User: The target is a CBF/NF-Y/archaeal histone domain-containing transcription factor from Glycine subgen. Soja.

Target sequence: MLPQEQDRFLPIVNVSHIMKKVMPANAKILKYFINFITGEASNKCQREKRKTINGDDLLWVMTTLGFEDYVEPLKGYL

Starting antibody Fv, numbered sequentially along each chain: VH: QVQLQESGPGLVEPSGTLSLTCAVSGGSITLFILWTWVRQTPGTGLEWIGEIFNEEPIDYNPSLKSRVTISVDKSKNQFSLKLSSVIAADTAAYYCARLDLKSKFKAYWGQGTLVTVSS VL: DIQMTQSPSSLSASVGDRVSITCRASQNIDDNLNWYQQKPGKAPKLLINAANTLQSGVPSRVSGSGSGTDFTLTISSLQSEDFATYYCQQVYSDSFTFGQGTKVEIK

This is the structural model for those sequences.
């Protein structure tokens, strides 16, 4: 019925949890990186007139920033 | 195309401060790159000293933490190492390195510089 | 800190030999492992990142395998330019520690 991307809405706290599974374990690097990508995903979401980021927003940001090597592993958690 | 070059005094007196600079060319000090210092003695292997991410120290080797400072100067496209209260055991080849988060920490090294601690 | 233990510490081999060097992490590091070659007086040269990704310009006789805690660098047919010291480095946690090195010497 609904498009699959609506079923993949991601609250910000869940973004942090998912990213910890695919990114290096360094807490300072991870905190900075998550804040940055969450901000970029939120900007994309706002431009599209949506209230909540989804998995596609996160994947788009990762690809756009040049983090292609993380995209396939990340899909496994979304 | 990115190049790293260490510079600084090759001789430091005991209890003095070792001070090195890594000049970055062919690119800029940018987001999502770890800027790292590593050293090596003839009798030991490679020893990680510390790393800096986006102008802030992220971590230092616990055995060196009380004596080490890593910093960045974006206007000069350089990052630096200071190691205080040096002893003979600090004699080593010192390398700067660039680890790229985007490529799962693919690494790029400077040529290295020998620093000798002697009276 | 994650300890990285290489084995052996040194080995003697002839041109044409197959050599293997192992690296063991004290905890799971997934595939976050770099392999380096270092010749006297030179900076370490990255051979493999992410456990098995061969770097540009590195001959195909060099390969890496493993994940988790156990990793292997293999040179399938040793050449004269391969006599060097080899290091692994974990890039999983903050410390990014190295193995102690494996010296590959001519027999």
């Amino acid at each position: 019925m609904l498009p699959q991307e609506q079923d993949r809405f991601l609250p910000i706290v869940n973004v942090s949890h998912i990213m910890k599974k695919v990114m290096p374990a360094n807490a300072k690097i991870l905190k900075y990186f998550i804040n940055f990508i969450t901000g970029e995903a939120s900007n994309k979401c706002q431009r599209e007139k949506r209230k909540t980021i989804n998995g596609d927003d996160l994947l788009w940001v990762m690809t756009t920033l040049g983090f292609e090597d993380y995209v396939e592993p990340l899909k496994g958690y979304l | 195309q990115v190049q790293l070059q260490e510079s600084g005094p090759g001789l430091v007196e005991p209890s003095g401060t070792l001070s090195l600079t890594c000049a970055v060319s062919g690119g800029s000090i940018t987001l999502f790159i770890l800027w790292t210092w590593v050293r090596q003695t003839p009798g030991t292997g490679l020893e990680w000293i510390g790393e800096i991410f986006n102008e802030e120290p992220i971590d230092y080797n616990p055995s060196l933490k009380s004596r080490v400072t890593i910093s960045v100067d974006k206007s000069k496209n350089q990052f630096s190492l200071k190691l205080s209260s040096v002893i003979a055991a600090d004699t080593a080849a010192y390398y700067c390195a660039r680890l790229d988060l985007k490529s799962k920490f693919k690494a790029y090294w400077g040529q290295g510089t020998l620093v000798t601690v002697s009276s | 800190d994650i300890q990285m233990t290489q084995s052996p510490s040194s080995l003697s081999a002839s041109v044409g030999d197959r050599v293997s060097i192992t690296c063991r992490a004290s905890q799971n590091i997934d595939d976050n492992l770099n392999w380096y070659q270092q010749k006297p007086g030179k900076a370490p040269k990255l051979l493999i990142n992410a456990a098995n990704t061969l770097q540009s310009g590195v001959p195909s006789r060099v390969s890496g395998s493993g994940s988790g805690t156990d990793f292997t660098l293999t040179i399938s047919s040793l050449q004269s330019e391969d006599f060097a010291t080899y290091y692994c480095q974990q890039v999983y946690s903050d410390s990014f520690t190295f193995g102690q090195g494996t010296k590959v010497e001519i027999k």

Expert: Every structure and outcome here is a computed prediction, not a measurement.

User: VH L34, in CDR-H1, rests against target I29. What does L34V do?

Expert: The mutant is predicted to bind better and becomes the running best. Valine still reaches target I29, so the contacts don't explain the gain.

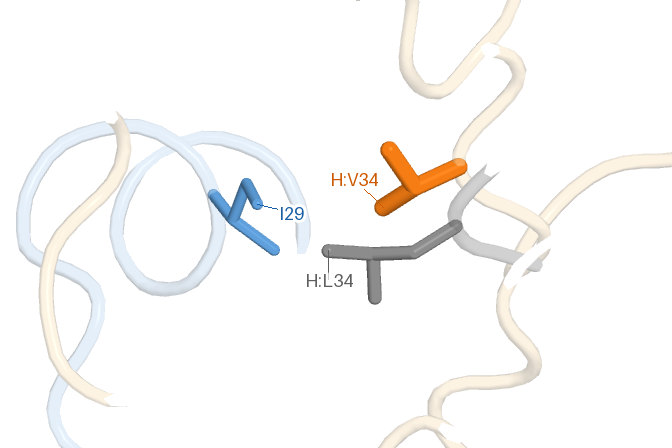
VH L34V beside target I29, with the old side chain gray, the new one orange and the target blue. Only one of the repeated predictions is pictured each time, with dashes for its possible hydrogen bonds; the text counts only contacts that most of the models share.

User: VH F32, in the same loop, lies against target F33, F36, L65 and F67. What about F32S?

Expert: The modelled interface deteriorates. Serine keeps no steady contact, probably because it is too small and polar to cover this hydrophobic patch.

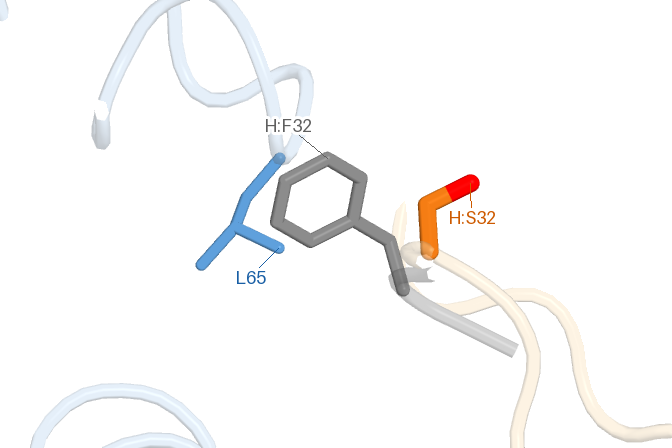
VH F32S near target L65, with the old binder laid onto the new pose.

User: Suppose VH F32E comes with VH K102F and VL Y92M. Besides VH F32's patch, the old contacts are VH K102 with target L65, G66 and F67, and VL Y92 with target A25 and N26.

Expert: This scores far below the running best, and no reliable pose emerges. A charge facing the hydrophobic patch is a plausible cause, but the three edits can't be separated.

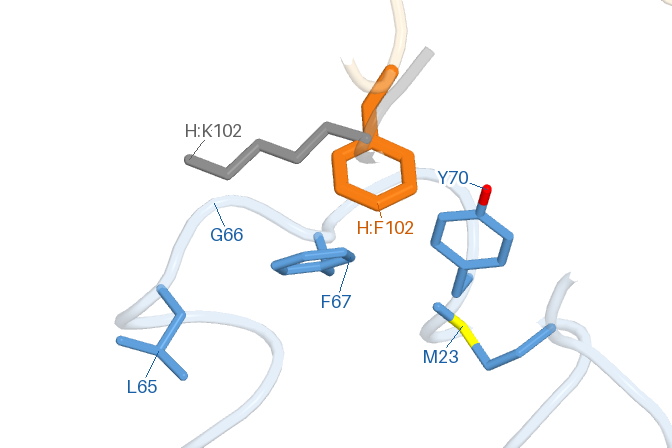
VH K102F with target L65, G66, F67 and Y70, the mutant laid onto the earlier pose.

User: VL D94, in CDR-L3, touches target N26 and K28 and hydrogen-bonds to the backbone of A27 and K28. How does D94W fare?

Expert: It is predicted to bind worse. Tryptophan touches only target N26, and neighbouring VL V91 and Y92 lose their backbone hydrogen bonds to that residue. A bulky ring seems a poor substitute for a small hydrogen-bond acceptor.

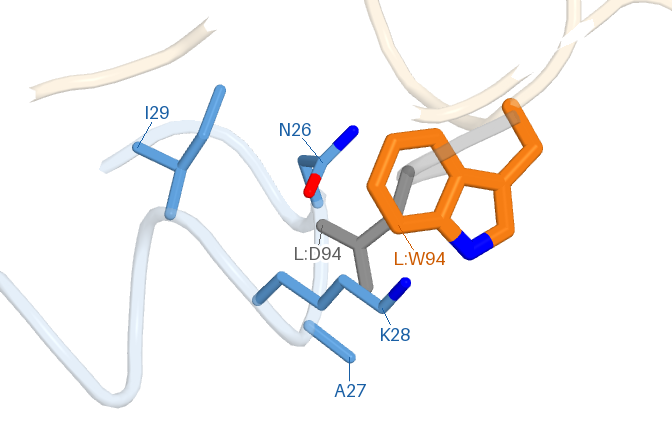
VL D94W with target N26, A27, K28 and I29.

User: And VH F105G? That CDR-H3 phenylalanine contacts target P24, N26 and I29.

Expert: The edit is predicted to destabilize the complex. Glycine only grazes target P24, and VH L101 loses target P24 and F33. New contacts form with target N26 and K28, but apparently don't make up for the lost hydrophobic packing.

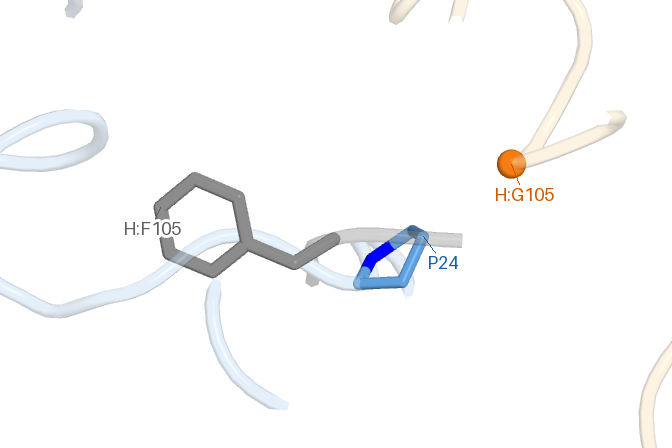
VH F105G near target P24, with the old binder laid onto the new pose.

User: Take VH F32N, VL S93T and VL F96L together. VH F32 covers its patch, VL S93 has a backbone hydrogen bond to target N26, and VL F96 touches target I29.

Expert: The combination is predicted to be strongly deleterious, with no trustworthy pose. Losing the VH F32 ring may contribute, as with serine, though no single edit can be blamed.

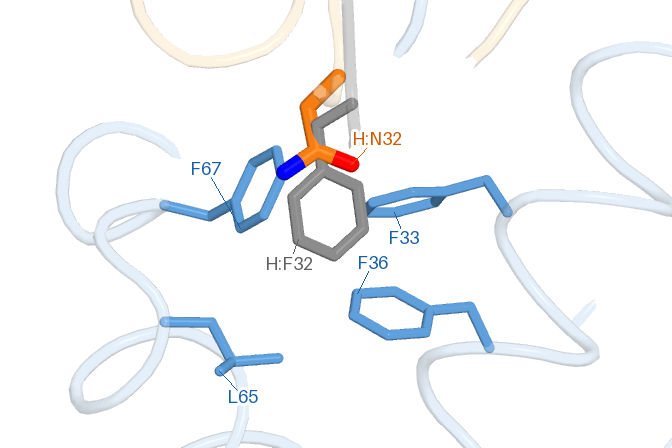
VH F32N with target F33, F36, L65 and F67.

User: What if VL F96, next to target I29, is edited alone, as F96S?

Expert: That scores below the running best. Serine has no lasting contact, the pose moves, and VH F105 loses target N26 and I29. The ring may help hold CDR-H3 in place.

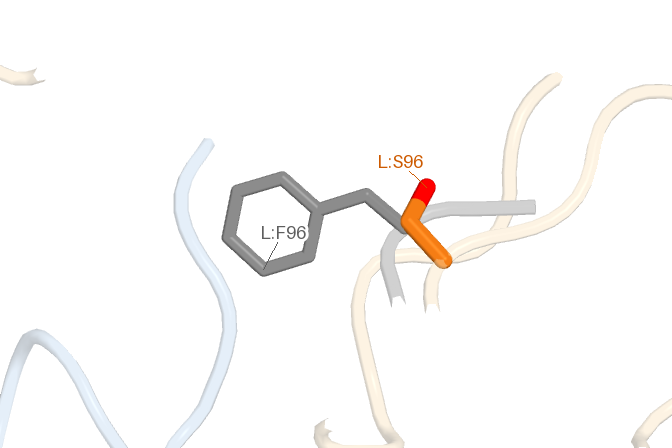
VL F96S with the old binder laid onto the new pose and no target residue close enough to draw.

User: How about VH F32K, F53W and K102P? VH F32 sits on its patch, VH F53 on target I29 and Y32, and VH K102 hydrogen-bonds to the target L65 backbone beside G66 and F67.

Expert: Predicted binding is worse. The new lysine touches target G66 and F67, hydrogen-bonding to the G66 backbone. Tryptophan meets target Y32 and F33, and proline meets F67 and Y70. Proline cannot donate the old hydrogen bond, and CDR-L3 loses several contacts with target N26, so the cost may be shared.

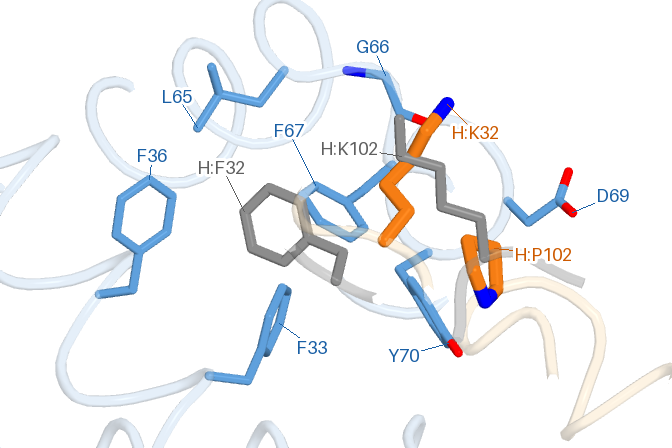
VH F32K and K102P with target F33, F36, L65, G66, F67 and Y70.

User: Consider VH P57K, VH K102R and VL N32Y. VH P57 has no steady contact, VH K102 lies along target L65 to F67, and VL N32 just brushes target P24.

Expert: The modelled interface improves, and all three carry forward. VH K57 reaches target K28, while VH R102 stays against G66 and F67. VL Y32 covers target M23 and P24 and hydrogen-bonds to the V22 backbone. That added coverage is a plausible source of the gain, but no mutant isolates it.

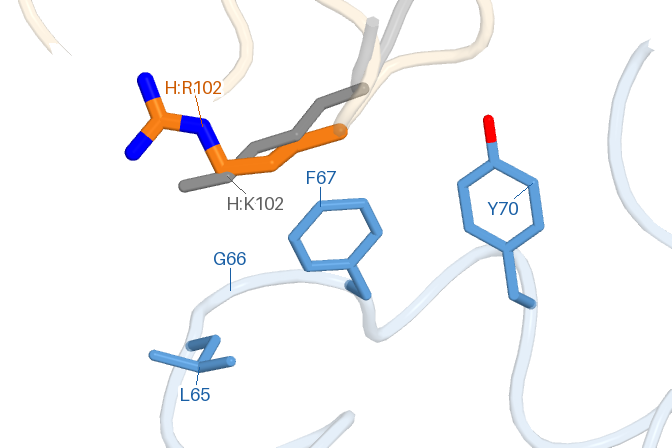
VH K102R with target L65, G66, F67 and Y70.

User: VL D94 now touches just target N26. What happens with D94Y?

Expert: The edit is predicted to be deleterious. Tyrosine keeps that contact, so the cause is unclear, but as with tryptophan, an aromatic ring seems less suitable than aspartate near target K28.

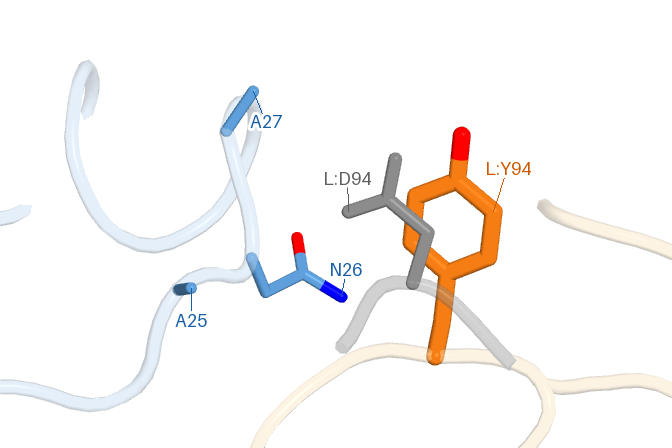
VL D94Y with target A25, N26 and A27.

User: VL Y92 rests on target P24 and A25, with a backbone-to-backbone hydrogen bond to A25. And Y92F?

Expert: It is predicted to be neutral, so tyrosine stays. Phenylalanine keeps those contacts and also bonds to the target N26 backbone, suggesting that the hydroxyl matters little.

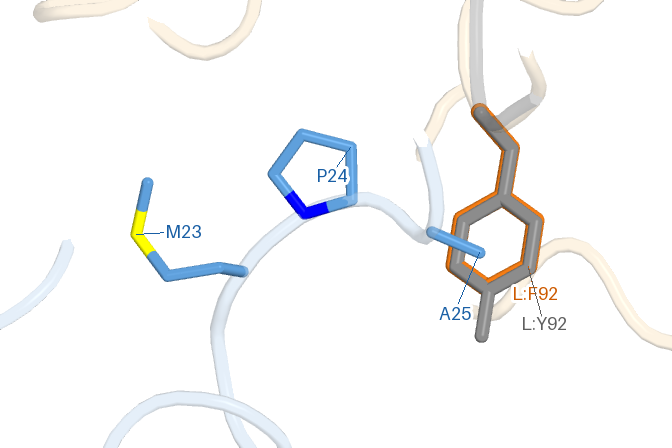
VL Y92F with target M23, P24 and A25.

User: VL S93 only grazes target N26. What does S93I give?

Expert: A mutant predicted to bind worse. Isoleucine leans on target N26, but the pose shifts. Despite new contacts elsewhere, VH F32 loses target F33 and VH F53 loses target I29. There may be little room for a larger side chain.

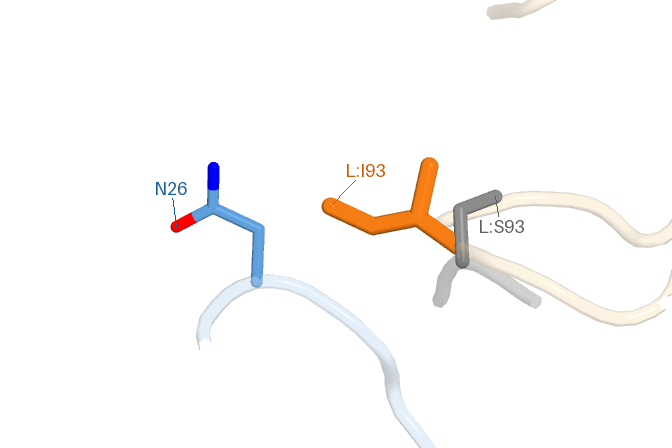
VL S93I near target N26, with the old binder laid onto the new pose.

User: And VL S93N, at that same light contact with target N26?

Expert: It also scores below the running best. Asparagine merely skims target A25 and N26. The contacts offer no clear cause, though both larger replacements trail serine.

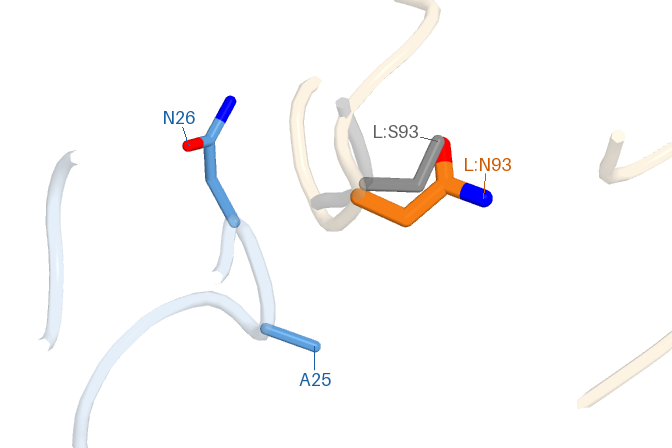
VL S93N with target A25 and N26.

User: VH K104, in CDR-H3, lies against target Y70. What about K104R?

Expert: This is predicted to stabilize the complex and joins the running best. Arginine touches target D69 as well as Y70, and its broad, positive tip may suit an acidic residue beside an aromatic one. VH E51 also gains a salt bridge with target K28, while VH I58 loses its backbone hydrogen bond there.

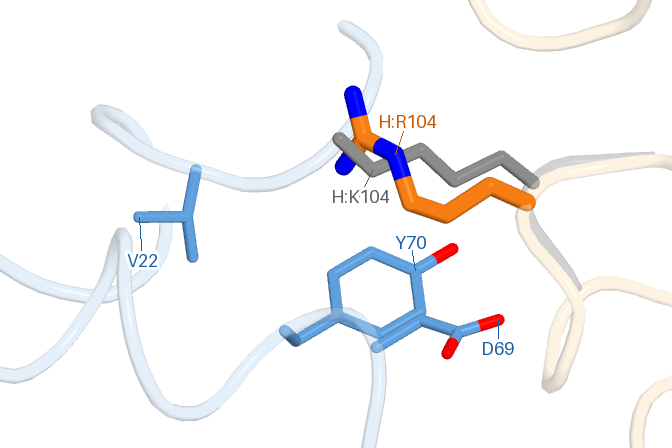
VH K104R with target V22, D69 and Y70.

User: Now combine VH R104P, VL S93G and VL D94Y. VH R104 touches target D69 and Y70, VL S93 has a backbone hydrogen bond to target N26, and VL D94 bonds to the target A27 backbone.

Expert: The modelled interface deteriorates. Proline keeps both neighbours, glycine has no steady contact, and tyrosine lies against target K28 in a shifted pose. The two lost hydrogen bonds may matter, and VL D94Y was already unfavorable alone, so proline's share is unknown.

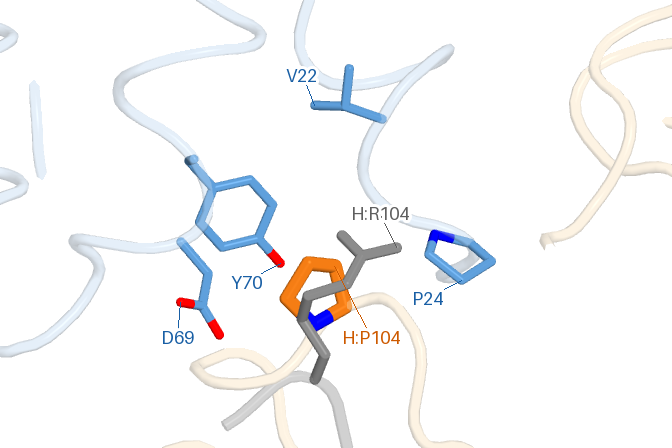
VH R104P with target V22, P24, D69 and Y70.

User: VL T53, in CDR-L2, makes no steady target contact. What does T53N do?

Expert: The mutant scores about level with the running best and isn't kept. Asparagine likewise stays clear of the target, which probably explains why.

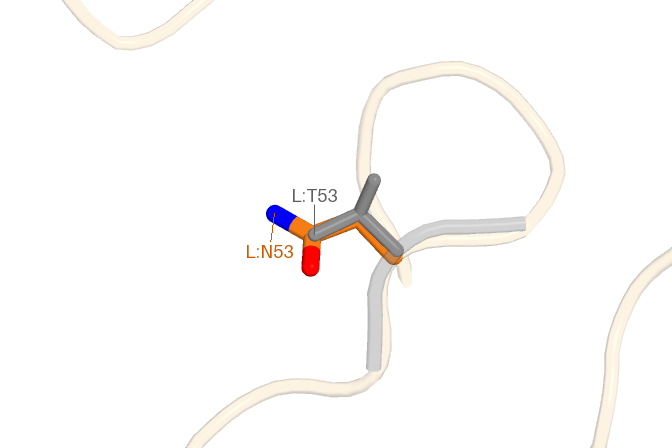
VL T53N, with no target residue close enough to draw.

User: VL F96 now lightly touches target N26 and I29. How does F96Y fare?

Expert: It is predicted to bind worse. Tyrosine makes the same faint contacts, but VH L101 loses target P24, as it did with VL F96S. Both results suggest that phenylalanine supports CDR-H3.

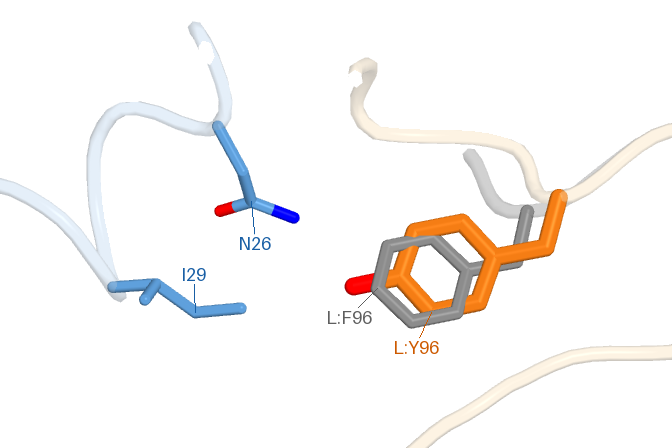
VL F96Y with target N26 and I29.

User: Which design is best overall, and what does this target want?

Expert: The best carries VH L34V, P57K, K102R and K104R with VL N32Y. It is predicted to bind far better than the start, with a confidently modelled interface.

Final sequences: VH: QVQLQESGPGLVEPSGTLSLTCAVSGGSITLFIVWTWVRQTPGTGLEWIGEIFNEEKIDYNPSLKSRVTISVDKSKNQFSLKLSSVIAADTAAYYCARLDLRSRFKAYWGQGTLVTVSS VL: DIQMTQSPSSLSASVGDRVSITCRASQNIDDYLNWYQQKPGKAPKLLINAANTLQSGVPSRVSGSGSGTDFTLTISSLQSEDFATYYCQQVYSDSFTFGQGTKVEIK

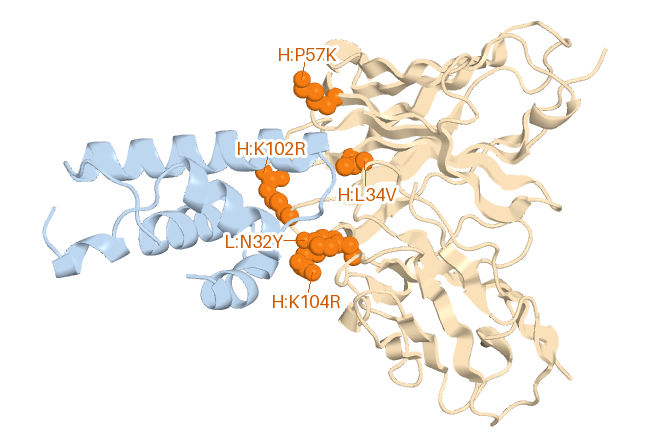
The whole final complex, with the target pale blue, the binder pale orange and side chains that differ from the start as orange spheres.

The predictions favor a hydrophobic centre: VH F32 on target Y32, F33, F36 and F67, with VH F53, L101 and F105 around target I29. Behind them, valine is preferred to leucine at VH 34, and phenylalanine to serine or tyrosine at VL 96.

At the edges, they favor arginine at VH 104 beside target D69 and Y70, and a ring at VL 92 over target P24 and A25. Serine at VL 93 and aspartate at VL 94 hydrogen-bond to target N26 and A27, while VH E51 and D59 pair with target K28. VH K57, VH R102 and VL Y32 are supported only as a set.

The predictions argue against stripping the rings from VH F32, VH F105 or VL F96, enlarging VL S93, or putting an aromatic residue at VL 94.